The starting design is an antibody Fv that sits against an acidic patch on an acyl carrier protein from an unclassified Pseudomonas. Nothing here has been measured in a binding experiment: both the structures and the outcomes are computer predictions.

The target sequence: MDREGVTQRVLDALGIILVDKSHIRDNATFAEMLLDDDDVQMLLERLEETFGCQFPQRVRESARKRPDRVSVPVIVDLIMLMGRDLPGRRLRR

The starting design, with each chain numbered sequentially: VH: EVQLQQSGAELVKPGASVKLSCKASGYTFTSNNIHWVKQRPGRGLEWIGRIYPGSGKTKYNLKFKSKATLTVDKPSSTAYMQLSSLTSEDSAVYYCARKDYDGNSSYLYWGQGTTLTVSS VL: QAVVTQESALTTSPGETVTLTCRSSTGAITTSNYANWVQEKPRHLFTGLIGGATKRVPGVPARFSGSLIGNKAALTITGAQTEDEAIYFCALRIDNQLVFGGGTKLTVL

In silico complex, binder last:
Amino acid sequence: MDREGVTQRVLDALGIILVDKSHIRDNATFAEMLLDDDDVQMLLERLEETFGCQFPQRVRESARKRPDRVSVPVIVDLIMLMGRDLPGRRLRR
Amino acid sequence: EVQLQQSGAELVKPGASVKLSCKASGYTFTSNNIHWVKQRPGRGLEWIGRIYPGSGKTKYNLKFKSKATLTVDKPSSTAYMQLSSLTSEDSAVYYCARKDYDGNSSYLYWGQGTTLTVSS
Amino acid sequence: QAVVTQESALTTSPGETVTLTCRSSTGAITTSNYANWVQEKPRHLFTGLIGGATKRVPGVPARFSGSLIGNKAALTITGAQTEDEAIYFCALRIDNQLVFGGGTKLTVL
Repeated sequence: MDREGVTQRVLDALGIILVDKSHIRDNATFAEMLLDDDDVQMLLERLEETFGCQFPQRVRESARKRPDRVSVPVIVDLIMLMGRDLPGRRLRR
Repeated sequence: EVQLQQSGAELVKPGASVKLSCKASGYTFTSNNIHWVKQRPGRGLEWIGRIYPGSGKTKYNLKFKSKATLTVDKPSSTAYMQLSSLTSEDSAVYYCARKDYDGNSSYLYWGQGTTLTVSS
Repeated sequence: QAVVTQESALTTSPGETVTLTCRSSTGAITTSNYANWVQEKPRHLFTGLIGGATKRVPGVPARFSGSLIGNKAALTITGAQTEDEAIYFCALRIDNQLVFGGGTKLTVL
């Protein structure tokens, strides 16, 4: 799956999770889209299920504690990198 | 250590409003939702809503949306719940709880509760 | 409106193993429900025990464990003690809200 496809699936997941969808953009930070820590937990869980991956703990903590520094492109980049870590190995931390 | 220190018991008259407080310490106040929970004898626990101190974003149980207003004061690391148009049905113990995370898991740290008595 | 159901009361004895259960009206409980177990002792003393269905809150005695069994969340007390006499609530995330069960009153005789 190419970057555009991954991006669209991330946007789709955000559209399911957020009641107010008006701030969803393919270049927005989690803060700009008004995610709280529960929204971040739900989003990352859904993306892990969708892509068959597991985000490192440092990423999870950063997304919750600094949603102003984690964006759609950052998450897409991480998903693309974890998908390239074959066979079956995953980036840790 | 994480602590949630709630304000003391309140005795108020019907029709009034009250503002309950929950002072947080031992963690970064802005990074975790504060949840509010109502307990009446024999009625179990009811989730009222949550507030994210980082943005002020709230989510309410629809049952409480016209009753409760959640706010925060970042400088004092204090969350507030205002209850309006009080009736005897609002007599309860009210808790704040902070959600925290361990990997893919989450758990709650509870305040000690505030007893509200609404009596004429 | 989601309903979370628990046994209303259970009785056990010191040293015995007892299991409390939690069921959701919306379907099987999964890791996405982040099941929490909370103990209430007299004078409104609330202590979190388990989060994310299986993870003990730091400082909670090892005799408390949590699991997902079948469609339910379970709290097991291995070697119950008299001080474990309390009311136990489960809480689930359902539709981005926190939903509590009715509580199980555990008696230790």

The heavy chain surrounds the target's run of aspartates, D36 to D39. Heavy R50, K57 and K99 form salt bridges there, heavy N33 adds hydrogen bonds, and heavy Y52 and Y101 lie alongside. Light Y34 and R93 meet the target's E45, while light N96 reaches its D39 and M42.

What does heavy R50F + heavy G103S do? The predicted effect is strongly negative. Phenylalanine cannot replace the salt bridges from heavy R50 to the target's D36 and D38, and serine adds a side chain where the glycine backbone bonded to its Q57. The variant cannot be placed reliably, so its contacts are unknown.

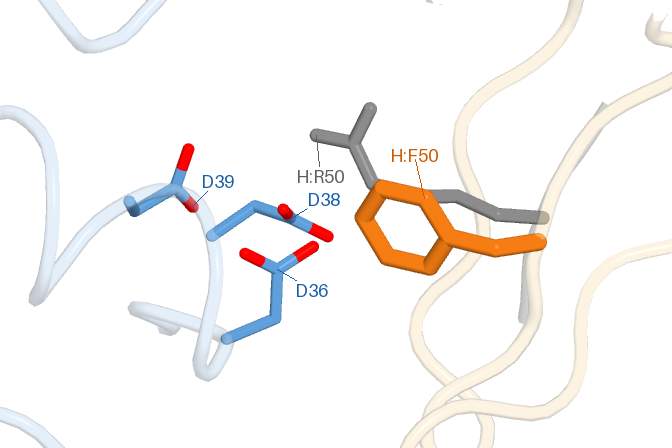
Heavy R50F, overlaid on the earlier pose near target D36, D38 and D39, with the old side chain gray, the new one orange and target residues blue. Throughout, dashed lines are the polar contacts of just the one model drawn; the text counts only contacts that most of the models share.

How does heavy K57R + light S32Y fare? It scores above the start and becomes the best design so far. The arginine keeps the lysine's links to the target's L34 and D39. Light S32 only grazed the target's E45, whereas tyrosine is long enough to rest against it, and that added surface may explain the gain.

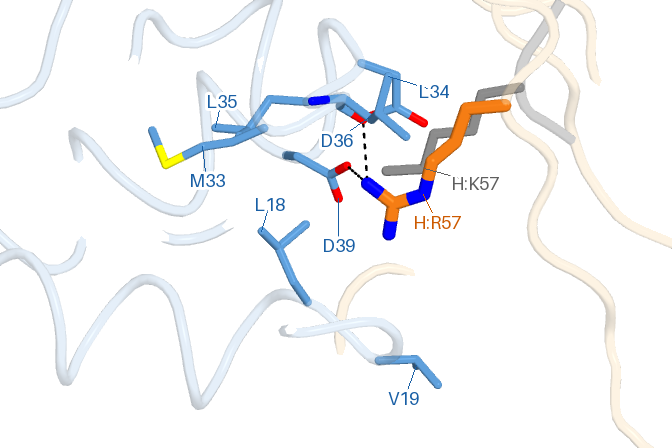
Heavy K57R beside target L34, D36 and D39.

What about heavy Y52A + light N96L? This variant is predicted to diminish binding sharply. Alanine still meets the target's D36 but loses the tyrosine's contact with D37 and its hydrogen bond to the R64 backbone. Leucine stays against the target's M42 but cannot bond to D39, so both swaps give up a polar link.

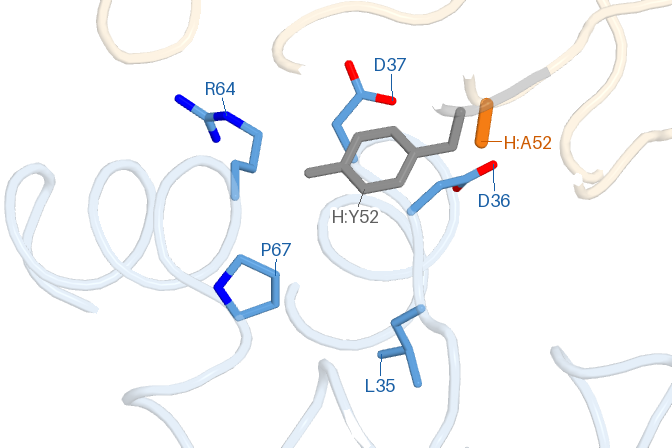
Heavy Y52A beside target D36, D37 and R64.

Where does heavy N33S + heavy R57Y land? It is predicted to be beneficial, and both swaps join the best design so far. Serine keeps the hydrogen bonds to the target's D37 while dropping those to D36 and D38. Tyrosine gives up the arginine's links to L34 and D39 and leans on D36. The contacts do not explain the gain, since several polar ones disappear.

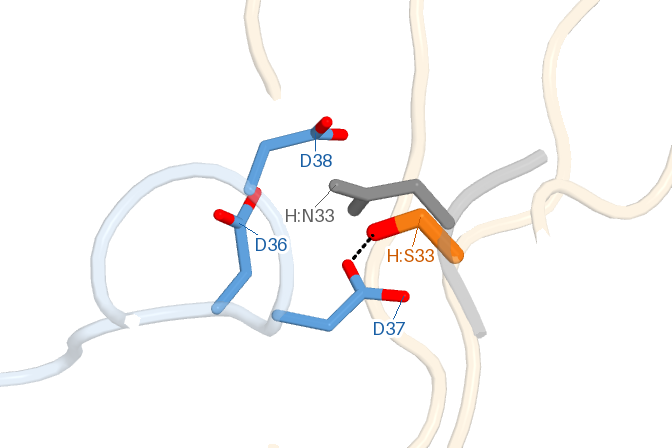
Heavy N33S beside target D36, D37 and D38.

What comes of heavy Y101F + light N96D? The predicted effect is negative. Phenylalanine stays against the target's Q41 and R64, but the tyrosine's hydrogen bonds to D38 and R64 are gone. The new aspartate loses the bond to the target's D39 and lies by V19 instead, perhaps because like charges repel.

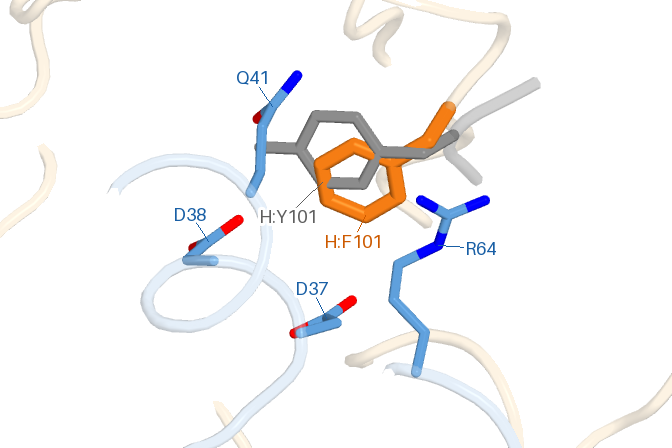
Heavy Y101F among target D37, D38, Q41 and R64.

And heavy R50G + heavy Y101R? The pair scores far below the best design so far. Glycine removes the salt bridges to the target's D36, D38 and D39. The new arginine pairs with D37 and D38, but it also comes close to the target's positive R64, and the pose shifts. Moving a positive charge to another loop does not appear to preserve its value.

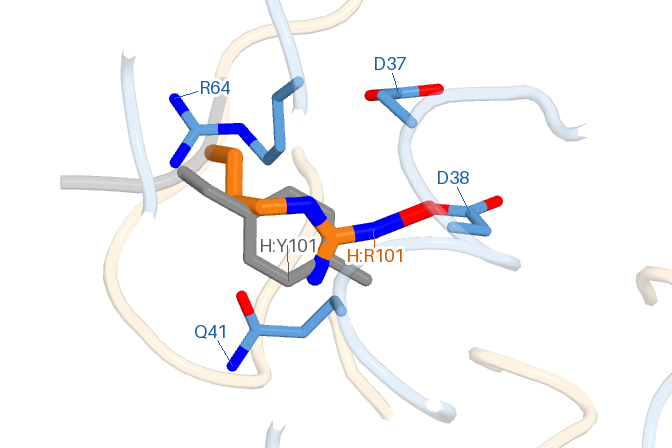
Heavy Y101R among target D37, D38, Q41 and R64.

How does heavy Y101M + heavy G103L turn out? It is predicted to be strongly deleterious. Methionine still touches the target's Q41 and R64 but makes none of the tyrosine's hydrogen bonds. Leucine meets the target's Q57, and the glycine's backbone bond to R60 is lost. Nonpolar contact seems a poor substitute on this polar surface.

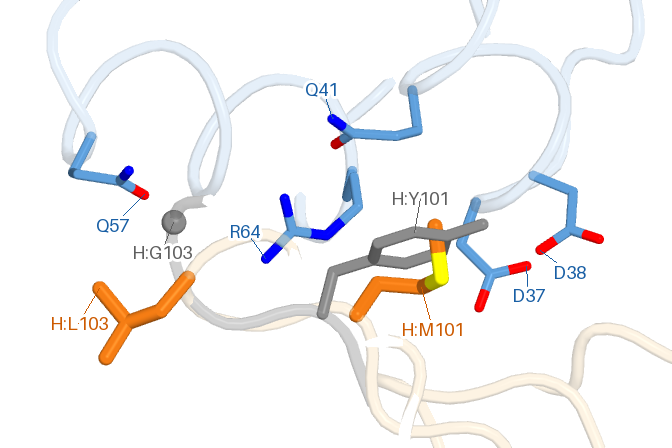
Heavy Y101M + heavy G103L near target D37, Q41, Q57 and R64.

What happens with light Y34R + light N96R? Predicted binding falls steeply. Light R34 forms a salt bridge with the target's E45 but loses the tyrosine's close fit against Q41 and E45. Light R96 leaves D39 and M42 for the backbone of the target's I16 and I17. Even an acidic target need not reward extra arginines.

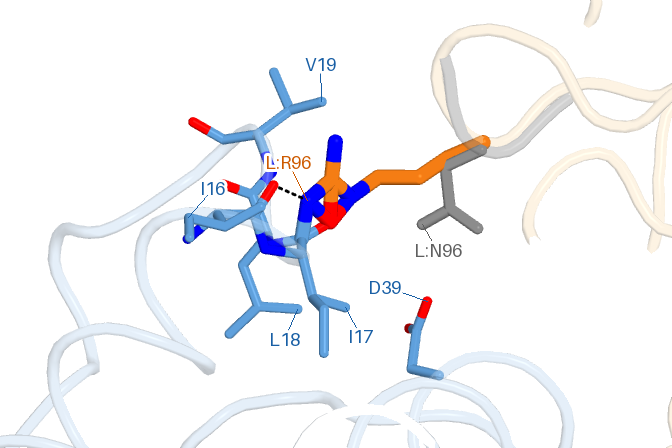
Light N96R near target I16, I17, V19 and D39, with the old binder overlaid on the new pose.

How about heavy R50F + light R93G? The predicted effect is heavily negative. The swaps remove one arginine paired with the target's D36, D38 and D39 and another paired with its E45. The model finds no dependable placement, as with the earlier variant containing heavy R50F, which suggests that heavy R50 helps anchor the complex.

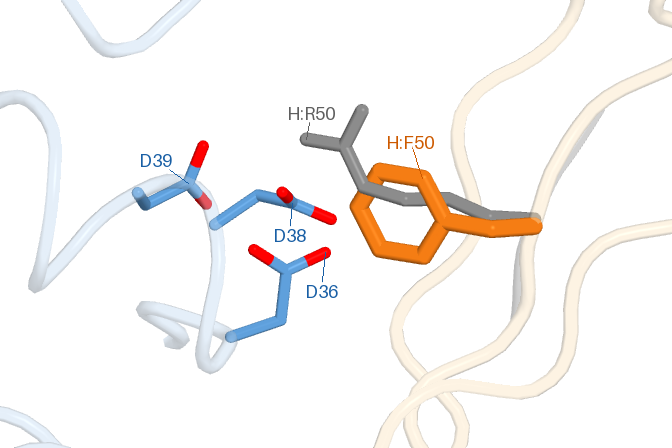
Heavy R50F near target D36, D38 and D39, overlaid on the earlier pose.

What does heavy S55H + light N96K bring? It scores below the best design so far. Histidine reaches the target's P67, where serine had no lasting contact. Lysine pairs with D39 and bonds to the L34 backbone, but leaves M42. These look like reasonable contacts, yet the pose shifts and light Y34 loses its bond to the target's Q41, which may offset them.

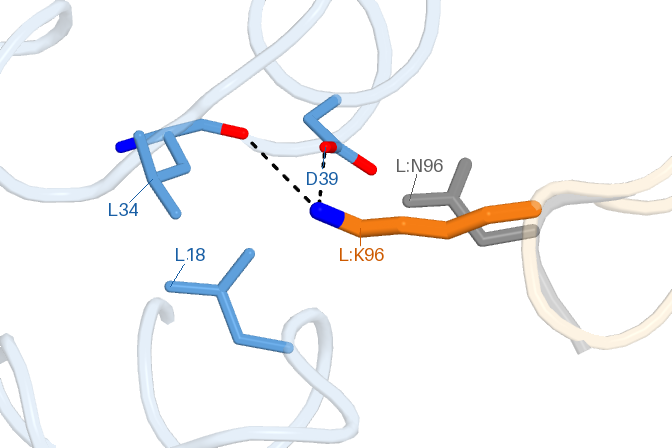
Light N96K near target L18, L34 and D39, with the old binder overlaid on the new pose.

How does heavy Y101N + light R93M compare? This variant is predicted to diminish binding. Asparagine hydrogen bonds to the target's D37, D38 and Q41, though it lacks the ring's broad surface and loses the bond to R64. Methionine only brushes the target's M42, where arginine had a salt bridge with E45. Either loss could be responsible.

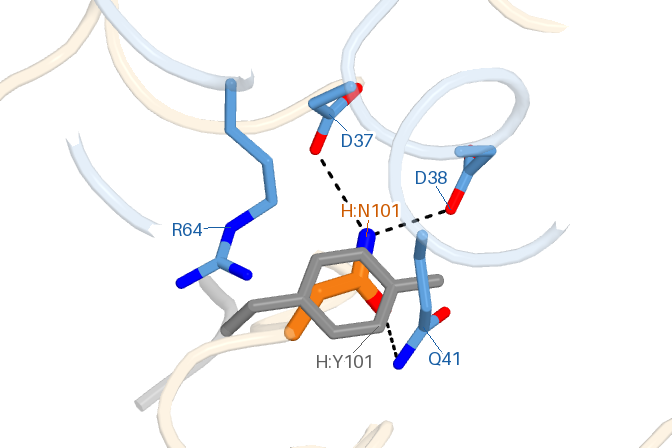
Heavy Y101N among target D37, D38, Q41 and R64.

What follows from heavy S55D + light Y34K? The prediction is deleterious, and the antibody adopts a different pose. The previously unengaged heavy position 55 now pairs with the target's R60 and R64, while sitting near the like-charged E45. Lysine abandons the tyrosine's partners, Q41 and E45, for D39 and the I17 backbone. The new salt bridges thus belong to a rearranged interface.

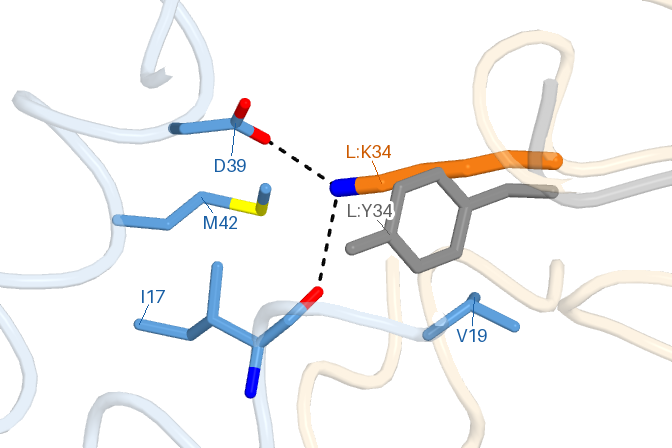
Light Y34K near target I17, D39 and M42, with the old binder overlaid on the new pose.

What is the effect of heavy Y52D + heavy Y101W? The variant scores far below the best design so far. Tryptophan keeps much of the tyrosine's footprint and bonds to the target's D37. Aspartate, however, loses the contacts of heavy Y52 with D36, D37, R64 and P67. A short acid is probably ill suited to this acidic neighborhood, though the tryptophan may share the blame.

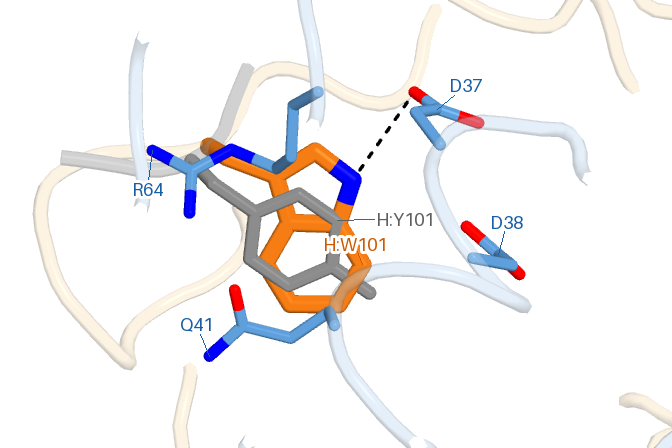
Heavy Y101W among target D37, D38, Q41 and R64.

How does heavy Y52H + heavy G103A do? It is predicted to be highly deleterious. Histidine stays against the target's D36 and D37 but no longer reaches P67 or the R64 backbone. Alanine only skims Q57 and R60, the glycine's bond to R60 is lost, and the pose shifts. Every replacement of heavy G103 has been in a variant with a large drop, so the loop may need glycine's flexibility.

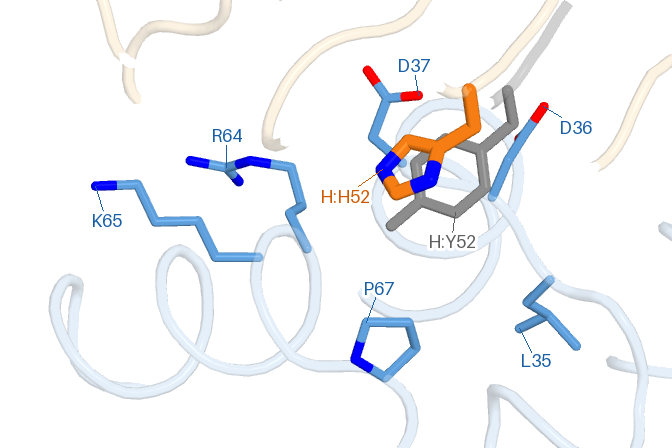
Heavy Y52H near target D36, D37, R64 and P67.

And heavy S33K + heavy K99N? The predicted effect is severely negative. A long lysine replaces the serine that bonded to the target's D37, and neutral asparagine replaces the lysine paired with D38. Crowding and a lost salt bridge are plausible causes, but the placement is too uncertain to tell.

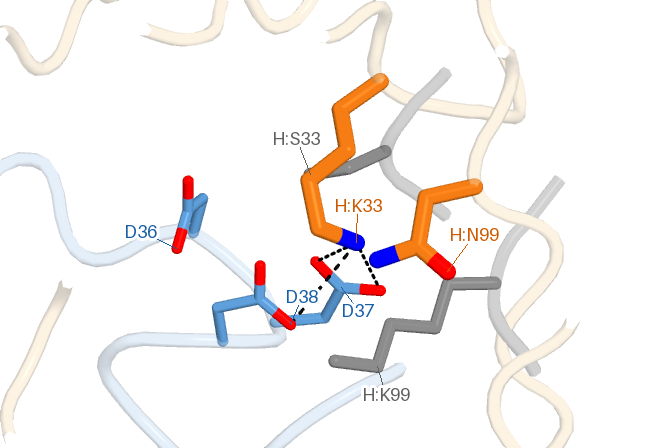
Heavy S33K + heavy K99N near target D36, D37 and D38.

What about heavy G54Y + heavy D102E + heavy L108F? The trio is predicted to boost binding and is carried forward as the best design so far. Where glycine had no stable contact, tyrosine rests on the target's P67 and hydrogen bonds to D68. Heavy K59 also gains a salt bridge with D36. The other two positions have no steady hold on the target before or after, so the tyrosine is the most visible explanation, although indirect effects remain possible.

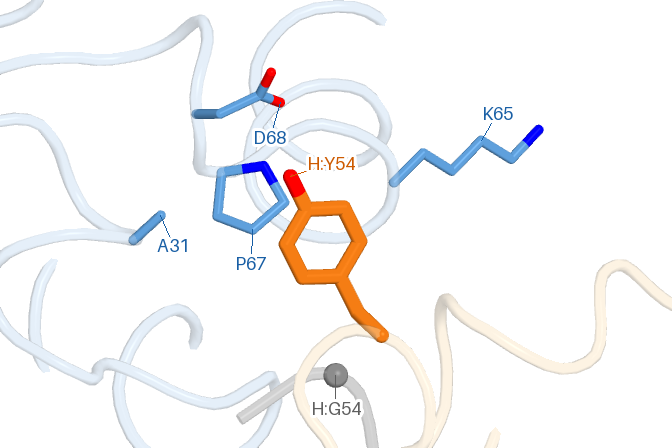
Heavy G54Y near target K65, P67 and D68.

Where does heavy Y52F + heavy K99L come out? It scores below the best design so far. Phenylalanine touches the target's D37, R64 and K65, but it lacks the hydroxyl and the bond to the R64 backbone disappears. Leucine hardly reaches D38, losing the lysine's salt bridge there and its hydrogen bond to Q41.

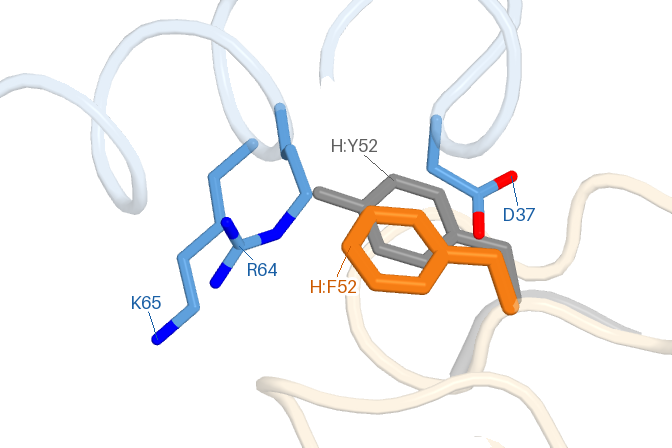
Heavy Y52F near target D37, R64 and K65, with the old binder overlaid on the new pose.

What does heavy S33D + light Y32R do? The predicted effect is negative. Aspartate keeps a backbone bond to the target's D37 but places a negative charge beside D36, D37 and D38. Arginine pairs with E49, yet it approaches the target's R46 and gives up the tyrosine's broad contact with M42, E45, R46 and E49. Repulsion could contribute at both sites.

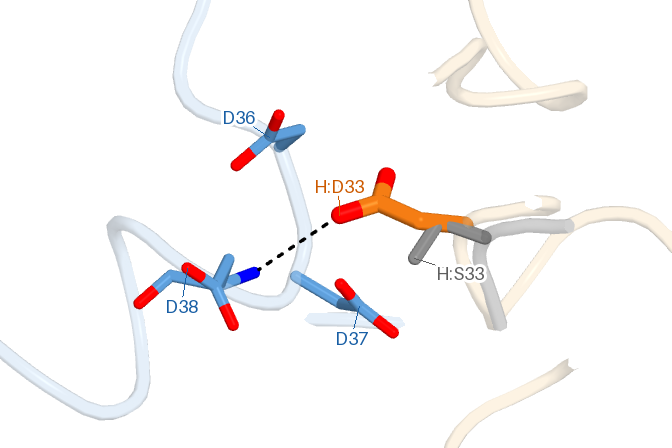
Heavy S33D beside target D36, D37 and D38.

The overall best design carries heavy N33S + G54Y + K57Y + D102E + L108F, together with light S32Y. It scores far above the start, and its interface is predicted with confidence.

Its sequence: VH: EVQLQQSGAELVKPGASVKLSCKASGYTFTSNSIHWVKQRPGRGLEWIGRIYPYSGYTKYNLKFKSKATLTVDKPSSTAYMQLSSLTSEDSAVYYCARKDYEGNSSYFYWGQGTTLTVSS VL: QAVVTQESALTTSPGETVTLTCRSSTGAITTYNYANWVQEKPRHLFTGLIGGATKRVPGVPARFSGSLIGNKAALTITGAQTEDEAIYFCALRIDNQLVFGGGTKLTVL

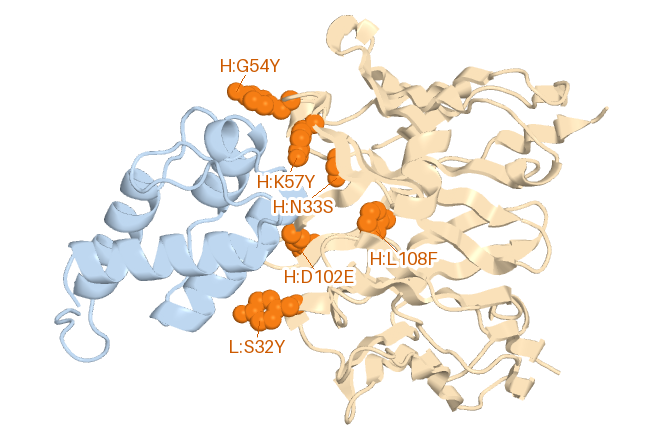
The final complex, with the target pale blue, the binder pale orange and the side chains that differ from the start as orange spheres.

So what does this target want? Because the swaps came in groups, the lessons for single positions are inferences. At the center, the predictions favor well-placed positive charges facing the target's D36, D38 and D39: heavy R50 and K99, supported by heavy K59 and light R93. Beside D37, they favor a small, neutral hydrogen bonder such as heavy S33.

Around that center they favor tyrosines, which offer both a broad ring and a hydroxyl. Heavy Y52 and Y101 span the gap from the target's aspartates to its R64, heavy Y54 covers P67 and D68, and heavy Y57 meets L34. Light Y32 and Y34 lie along the target helix from Q41 to E49. The predictions also favor keeping glycine at heavy 103 and asparagine at light 96.

The changes to avoid, by the same predictions, are removing the central positive charges, putting acids beside the aspartates, and trading the contact tyrosines for nonpolar, smaller or charged side chains. Positive charge added indiscriminately is also disfavored, perhaps because the target's own R46 and R64 border its acidic patch.